The target is the eukaryotic large ribosomal subunit protein uL6: MIKGVTKGFQYKMRAVYAHFPINCVINPEGTQVEIRNFLGEKYIRKVEMAEGVKISTSTKQKDELILEGNDLEAVSQSAASVQQSTTVKKKDIRKFLDGIYVSEKTTVIQED

The starting binder is a 112-residue nanobody: EVQLVESGGGLVQAGGSLRLSCVASGIIDDNGLYAWYRQPPGNERDWVATIFRDRTKYADSVKGRFTVSRDNAKNTLYLQMNSLEPEDTATYYCWDRFNDIWGQGTLVTVSS

Predicted complex (target, then binder):
Amino acid sequence: MIKGVTKGFQYKMRAVYAHFPINCVINPEGTQVEIRNFLGEKYIRKVEMAEGVKISTSTKQKDELILEGNDLEAVSQSAASVQQSTTVKKKDIRKFLDGIYVSEKTTVIQED
Amino acid sequence: EVQLVESGGGLVQAGGSLRLSCVASGIIDDNGLYAWYRQPPGNERDWVATIFRDRTKYADSVKGRFTVSRDNAKNTLYLQMNSLEPEDTATYYCWDRFNDIWGQGTLVTVSS
């Protein structure tokens, strides 16, 4: 009997901040994340996941987001969208630490 | 299990310098979020500095006097403290934000 094997992709992202905690609010479907309190701003950033990509908060690590899907390009694009949503457009970006960054990229093997 | 051990604290005269070290039993790398906090006697812990990759941020009270750095090869974080003032007297803690691990602290006493 041959077991089925499904290949998924998982990107982990971390909210990085010096002072103002970044609050990430995910809708029940896991298709949208709201990024709140970035640099203490009242403006709420909304990022949609690409088709087939689910975003969730980690239960094991604080300030960690998990993006999963079966299409690597879709997962990678969704992570890029989240990271770019907090990109500071100043001349010297190395002086701006706060943001949401990809920390880990893994392949998830699932058996049926 | 991962542990952080601070060292380099001691008694120093105002205007002096100290370099604190924080040695991790695990990995210190570019994807970690690390910070220094201090707790003055009888007060709450105050944020001092944060480092992520090549980016740093400092509390206003220490800006220009303190420098945080990281040596990945030695799994060590540093806090270089210059132009010390009596108000800098505190127990200094390093923090691995993503793993939520604190060191035991190192006492710095700045005499006038």
């Amino acid at each position: 009997m041959i077991k089925g094997v499904t290949k998924g992709f998982q990107y982990k992202m971390r909210a990085v901040y010096a002072h103002f905690p970044i609050n990430c609010v995910i809708n029940p479907e896991g298709t949208q994340v709201e990024i709140r309190n970035f640099l203490g701003e009242k403006y709420i950033r909304k990022v949609e996941m690409a088709e087939g990509v689910k975003i969730s908060t980690s239960t094991k690590q604080k300030d960690e987001l998990i993006l999963e899907g079966n299409d690597l390009e879709a997962v990678s694009q969704s992570a890029a969208s989240v990271q770019q949503s907090t990109t500071v457009k100043k001349k010297d970006i190395r002086k701006f630490l706060d943001g949401i960054y990809v920390s880990e990229k893994t392949t998830v093997i699932q058996e049926d | 299990e991962v542990q952080l051990v601070e060292s380099g604290g001691g008694l120093v005269q105002a205007g002096g310098s100290l370099r604190l070290s924080c040695v991790a039993s695990g990995i210190i790398d570019d994807n970690g979020l690390y910070a220094w906090y201090r707790q003055p006697p009888g007060n709450e812990r105050d944020w001092v500095a944060t480092i992520f990759r090549d980016r740093t941020k400092y509390a206003d009270s220490v800006k220009g006097r303190f420098t945080v750095s990281r040596d990945n090869a030695k799994n060590t974080l540093y806090l270089q403290m210059n132009s010390l003032e009596p108000e800098d007297t505190a127990t200094y803690y390093c923090w691995d934000r993503f793993n939520d691990i604190w060191g035991q602290g190192t006492l710095v006493t700045v005499s006038s």

The site spans strand residues of the target (R14, V16 and Y101 through K105), a loop residue (L97) and nearby helical positions (Q83, I93 and F96). The nanobody starts out meeting it mostly through CDR2, with help from CDR1 and CDR3. Numbering runs sequentially along each chain and follows no antibody scheme.

All the structures and effects on binding here are computed, not measured. Each round alters the best design so far, called the baseline, and is judged against it.

Round 1 makes two replacements, L33I in CDR1 and R53F in CDR2. L33 rests on the target's V16, and R53 hydrogen bonds to the backbone of its V102. With both in the sequence, predicted affinity is lower, and the baseline stays. The variant has no reliable pose. A phenylalanine side chain cannot make that hydrogen bond, though either replacement could be responsible.

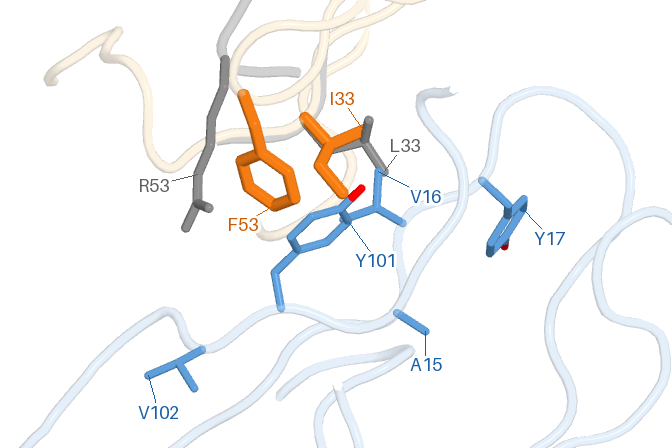
R53F and L33I are laid onto the earlier pose near the target's V16, Y101 and V102, with old side chains gray, new ones orange and target residues blue. These views use one predicted model apiece and draw its polar contacts as dashes; the discussion ignores those that don't recur across predictions.

Round 2 tries F98L in CDR3, where the phenylalanine lies against the target's R14. The variant's modelled hold is looser, so it is set aside. It cannot be placed with confidence. A flat ring may cover an arginine side chain better than the smaller, branched leucine does.

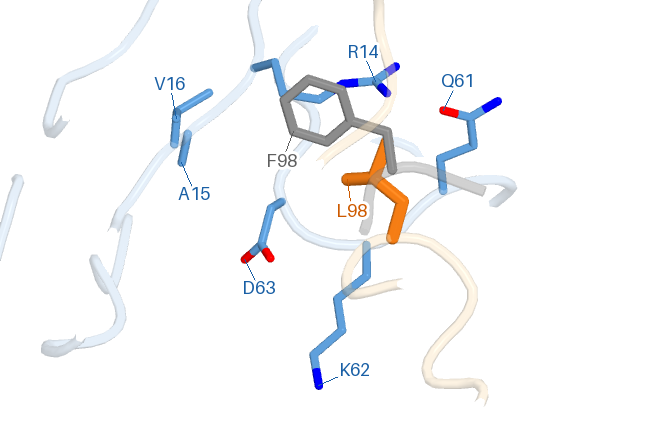
F98L is shown with the target's R14, V16 and D63.

Round 3 combines L33F, I51P and R53S. L33 touches the target's V16, I51 in CDR2 only grazes its L97, and R53 bonds to its V102 backbone. This variant is predicted to be less able to bind and is dropped. No dependable pose emerges. Proline might distort the start of CDR2, and serine may be too short to reach V102, but the effects cannot be separated.

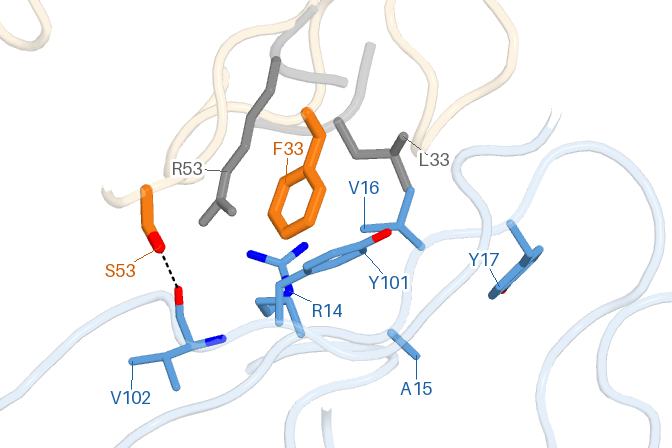
L33F and R53S are shown with the target's V16, Y101 and V102.

Round 4 pairs R55E in CDR2 with R97S in CDR3. R55 lies against the target's R94, L97 and Y101, and hydrogen bonds to Y101 and the F96 backbone. The binder's R97 packs against and hydrogen bonds to the target's Y17, and forms a salt bridge with its D63. The pair makes predicted binding weaker and is not kept. The pose is uncertain, plausibly because two well-connected arginines disappear at once.

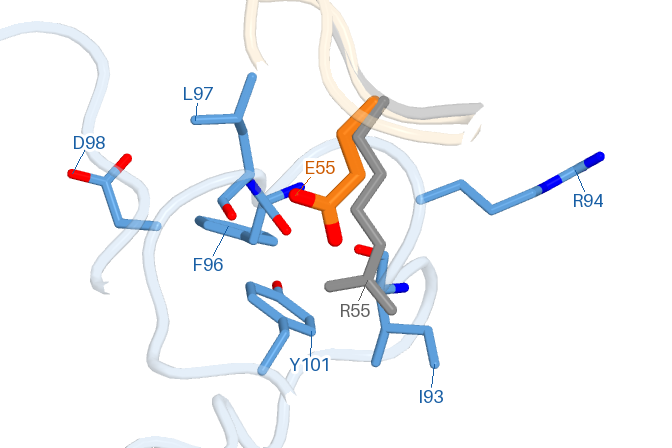
R55E is laid onto the earlier pose beside the target's R94, F96, L97 and Y101.

Round 5 tests N31L in CDR1, where the asparagine just brushes the target's S103. Once leucine is in place, expected affinity is higher, and this becomes the baseline. L31 settles against the target's S103, E104 and K105. The pose shifts too: F98 gains the target's V16 and S103, while the binder's W47 and T50 leave A18, and T50 also loses its packing on L97. Even polar residues like glutamate and lysine have hydrocarbon stems, and leucine probably benefits from covering them.

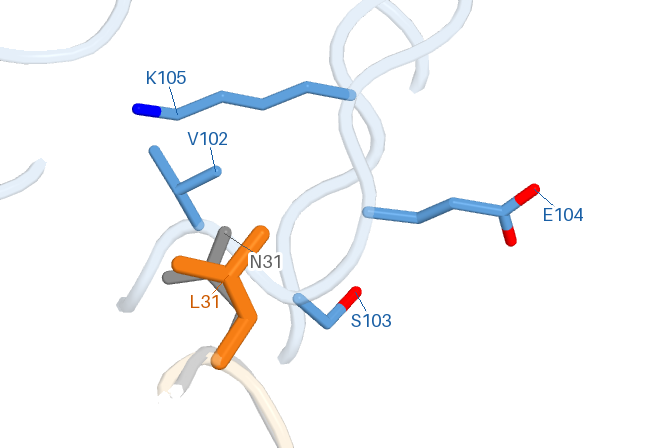
N31L is shown with the target's V102 through K105, the old binder laid onto the new pose.

Round 6 brings F52L and R53Q in CDR2, along with R97Y. F52 and R53 both touch the target's Y101, R53 still bonds to its V102 backbone, and the binder's R97 now only skims the stretch from R14 to Y17. The computed hold is neither firmer nor looser, so the baseline stands. L52 keeps Y101, Q53 hydrogen bonds to both Q83 and the V102 backbone, and Y97 meets V16. The binder's T50 also regains the target's L97. The replacements may each be harmless here, or their effects may cancel.

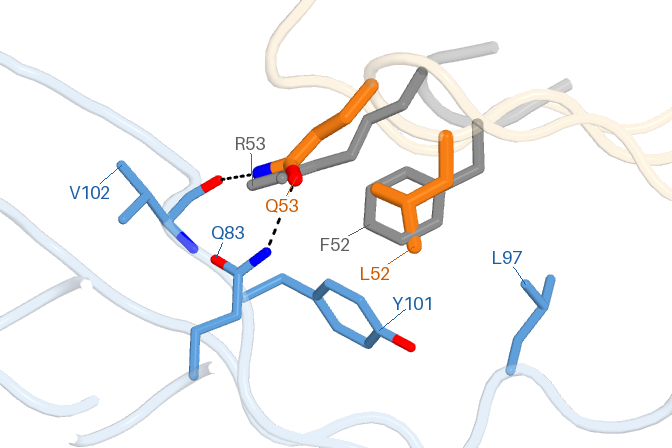
R53Q and F52L are shown with the target's Q83, L97, Y101 and V102.

Round 7 makes the single replacement F52K, at the ring that sits against the target's Y101. The variant is predicted to be far less able to bind and is discarded. It has no trustworthy pose. The likely trouble is a charge placed among the target's largely nonpolar L97 and Y101, where water is hard to reach.

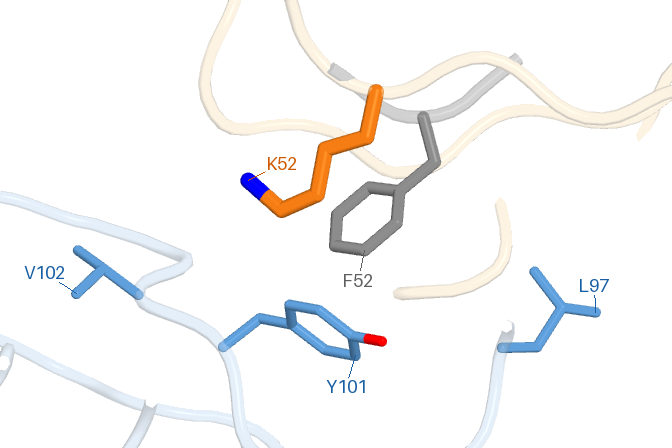
F52K is shown with the target's L97, Y101 and V102.

Round 8 combines R53Q, K57L in CDR2, and F98W. R53 contacts the target's Y101 and V102, and K57 hydrogen bonds to its K95 backbone. F98 covers the target's R14, V16 and S103, with its own backbone bonded to R14. The trio makes modelled binding stronger, and all three carry forward. L57 lies against the target's R94, K95 and L97, W98 keeps the phenylalanine's contacts, and Q53 only grazes Q83. The binder's L33 loses its packing on V16. Better nonpolar coverage from leucine and tryptophan is a plausible reason, but no one replacement can take the credit.

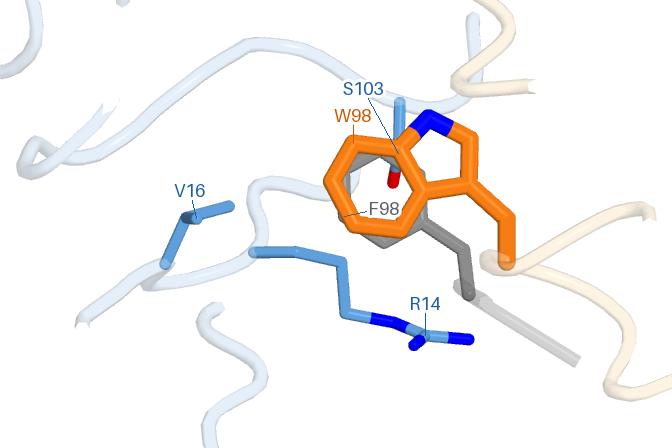
F98W is shown with the target's R14, V16 and S103.

Round 9 tries D29T and L33A, both in CDR1. D29 has no lasting contact with the target, and L33 hardly reaches its V16. With the pair in the sequence, predicted affinity is higher, giving a new baseline. Neither new residue makes a steady contact, so the benefit seems indirect. Elsewhere, F52 gains the target's V16, Q53 bonds to its V102 backbone and W98 reaches its Y101, while L57 lets go of K95. A smaller residue at 33 may let the neighboring rings settle in, though D29T could matter too.

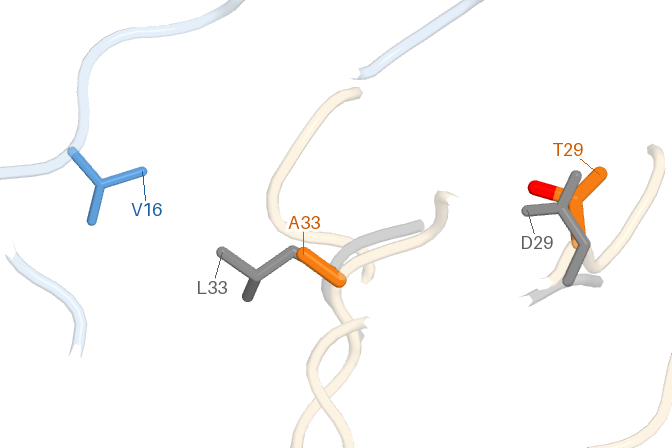
L33A and D29T are shown with the target's V16.

Round 10 makes three conservative replacements in CDR2: F52L, R55K and L57I. F52 spans the target's V16, L97 and Y101, R55 hydrogen bonds to Y101, and L57 rests on L97. The predicted hold is about as firm as before, and the baseline is retained. L52 keeps L97 and Y101 but loses V16, K55 preserves the hydrogen bond and touches L97, and I57 meets R94 and L97. Among other small changes, Q53 gains a bond to the target's Q83 and W98 loses Y101. Keeping each side chain's character appears to be enough here.

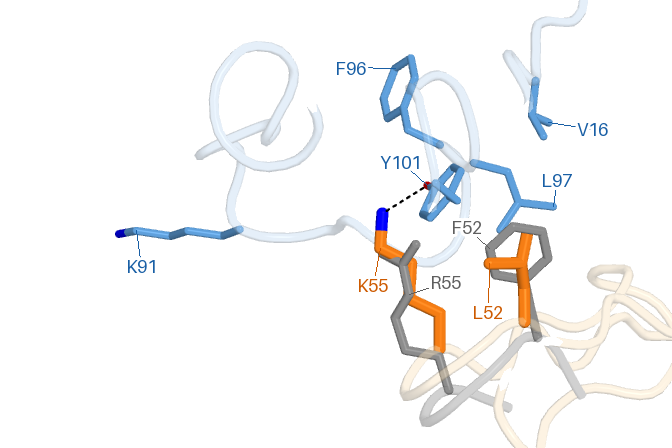
R55K and F52L are shown with the target's V16, F96, L97 and Y101.

Round 11 joins L31I with T50G and Y58D in CDR2. L31 lies along the target's V102 through K105, T50 grazes its L97, and Y58 has no steady contact. The variant is expected to be much less able to bind and is rejected. No convincing pose remains. Isoleucine's different branching might fit poorly, or glycine and aspartate might unsettle the strands flanking the CDR2 turn.

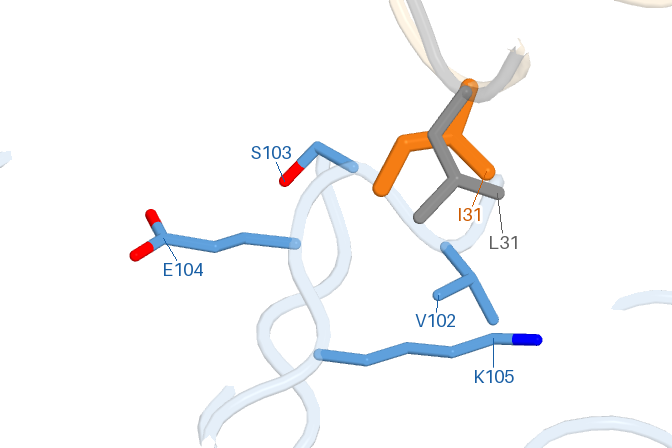
L31I is laid onto the earlier pose beside the target's V102 through K105.

Round 12 pairs F52R with L57H. Both old residues touch the target's L97, and F52 also covers its V16 and Y101. The pair makes computed binding far weaker, so the baseline stays. The pose is again unreliable. The result echoes F52K and suggests that this patch resists a positive charge, although the more polar histidine may contribute.

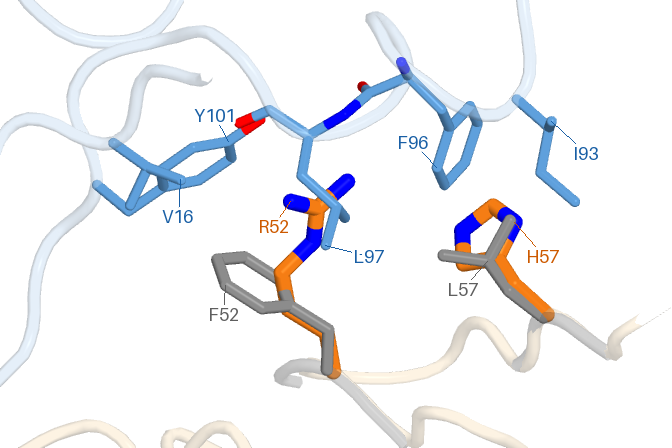
F52R and L57H are laid onto the earlier pose near the target's V16, L97 and Y101.

Round 13 tests T50Y, at a threonine that only just reaches the target's L97. With tyrosine there, predicted affinity is much lower, and the replacement is dropped. Y50 does pack against L97, so the contacts do not explain the loss. The large ring may crowd its neighbors.

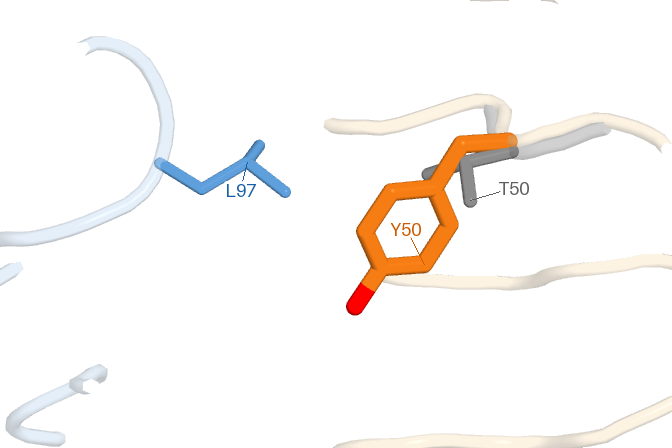
T50Y is shown with the target's L97.

Round 14 combines F52Y, L57N and R97L. F52 covers the target's V16, L97 and Y101, L57 touches its L97, and the binder's R97 now lies against V16. The modelled hold is far looser, and none of the three is kept. The pose shifts, with Y52 touching Y101 and V102 and bonding to the V102 backbone, while Q53 loses that bond. N57 only skims the target's K95 and F96, and the new leucine at 97 barely reaches its R14. Although T50 picks up the target's L97, all three edited positions abandon their V16 or L97 contacts, which may account for the loss.

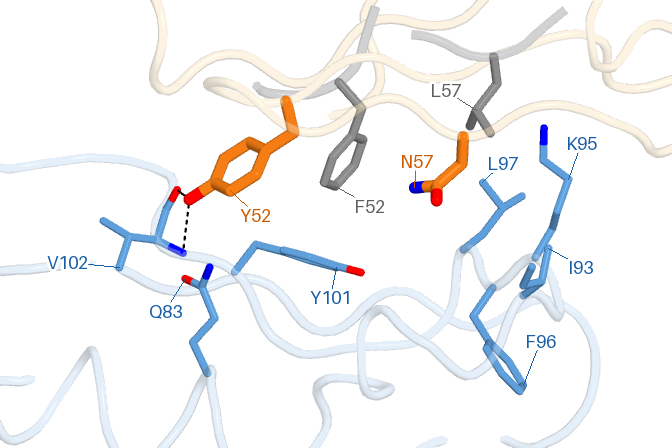
F52Y and L57N are shown with the target's K95, F96, L97, Y101 and V102.

Round 15 tries L31E, at the leucine lying along the target's V102 through K105. The variant is predicted to be far less able to bind and is set aside. E31 forms a salt bridge with K105 and still touches V102 and S103, but it loses E104. F52 also leaves the target's V16, and Q53 trades the V102 backbone for Q83. An exposed salt bridge probably cannot repay the lost nonpolar packing, especially with the target's negative E104 next door.

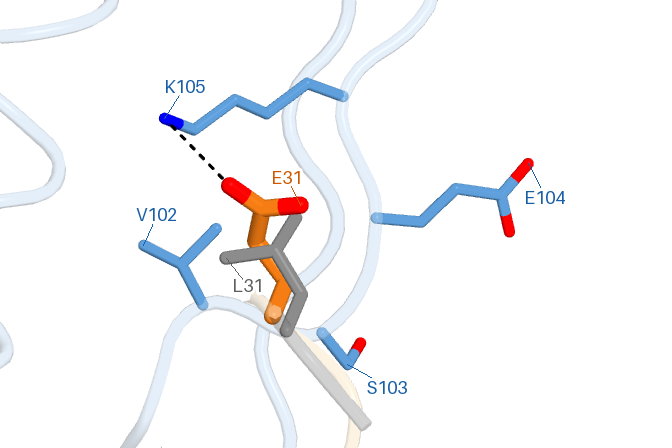
L31E is shown with the target's V102 through K105.

Round 16 makes R97Y alone, where the arginine rests on the target's V16. It makes predicted binding much weaker, and the arginine stays. Y97 still touches V16, and R55 even gains a bond to the target's I93 backbone, so the contacts offer no explanation. The same replacement was part of the neutral set in round 6, which suggests that its effect depends on the surrounding sequence.

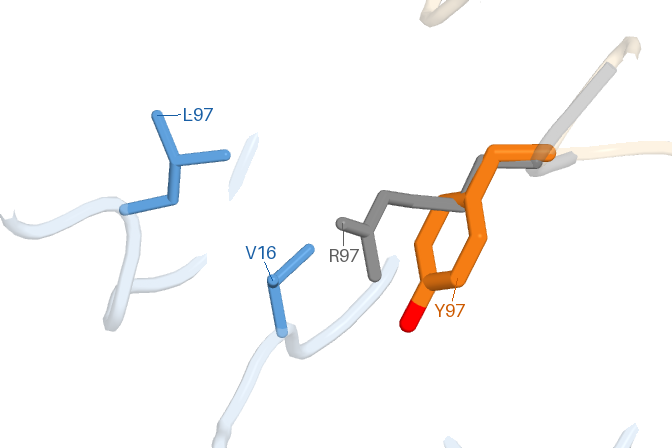
R97Y is shown with the target's V16 and L97.

Round 17 combines F52Y, Y58R and R97Q. F52 covers the target's V16, L97 and Y101, Y58 makes no lasting contact, and R97 touches V16. With these in the sequence, expected affinity is far lower, and the baseline is unchanged. The variant has no dependable pose. Both designs carrying F52Y fare badly, but both also replace R97, so tyrosine alone cannot be blamed.

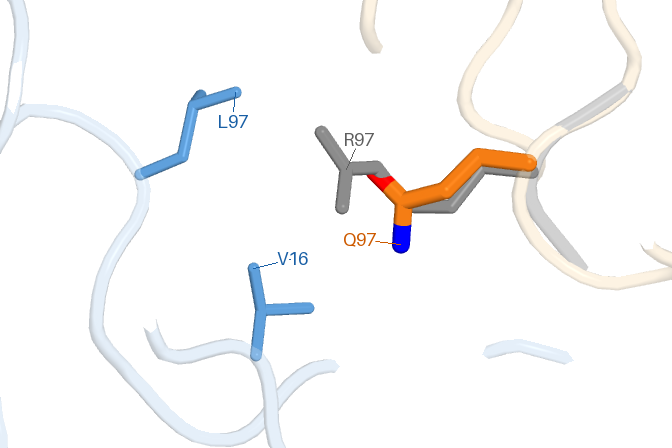
R97Q is laid onto the earlier pose beside the target's V16 and L97.

The best design is the one from round 9, carrying D29T, N31L, L33A, R53Q, K57L and F98W. It is predicted to bind far better than the starting nanobody, with moderate confidence in the modelled interface.

Its sequence is: EVQLVESGGGLVQAGGSLRLSCVASGIITDLGAYAWYRQPPGNERDWVATIFQDRTLYADSVKGRFTVSRDNAKNTLYLQMNSLEPEDTATYYCWDRWNDIWGQGTLVTVSS

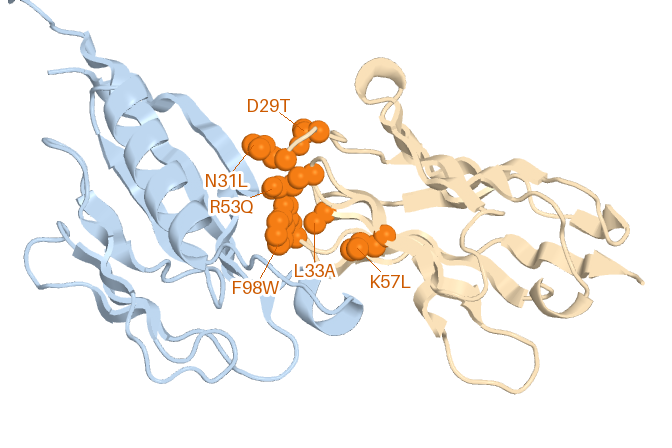
The final complex is shown with the target pale blue, the binder pale orange and the side chains that differ from the start as orange spheres.

For this target, the predictions favor nonpolar coverage backed by a few hydrogen bonds. Leucine at binder position 31, lying along the target's V102 through K105, is the one gain traced to a single replacement. Position 52 prefers a hydrophobic side chain over the target's V16, L97 and Y101, with phenylalanine in the best design and leucine tolerated in combination. Position 98 suits an aromatic ring, and tryptophan there spans the target's R14, V16, Y101 and S103. Leucine or isoleucine at 57 covers the target's L97.

Around that core, the favored designs have glutamine at 53 to bond with the target's V102 backbone, arginine or lysine at 55 to bond with its Y101, and arginine at 97 against its V16. Threonine at 29 and alanine at 33 are favored as a pair, without steady contacts of their own. The predictions argue against a positive charge at 52, glutamate at 31, leucine at 98, and tyrosine at 50 or, in the best design, at 97. A new contact or salt bridge is no guarantee of better predicted binding, and it should not come at the expense of the existing packing.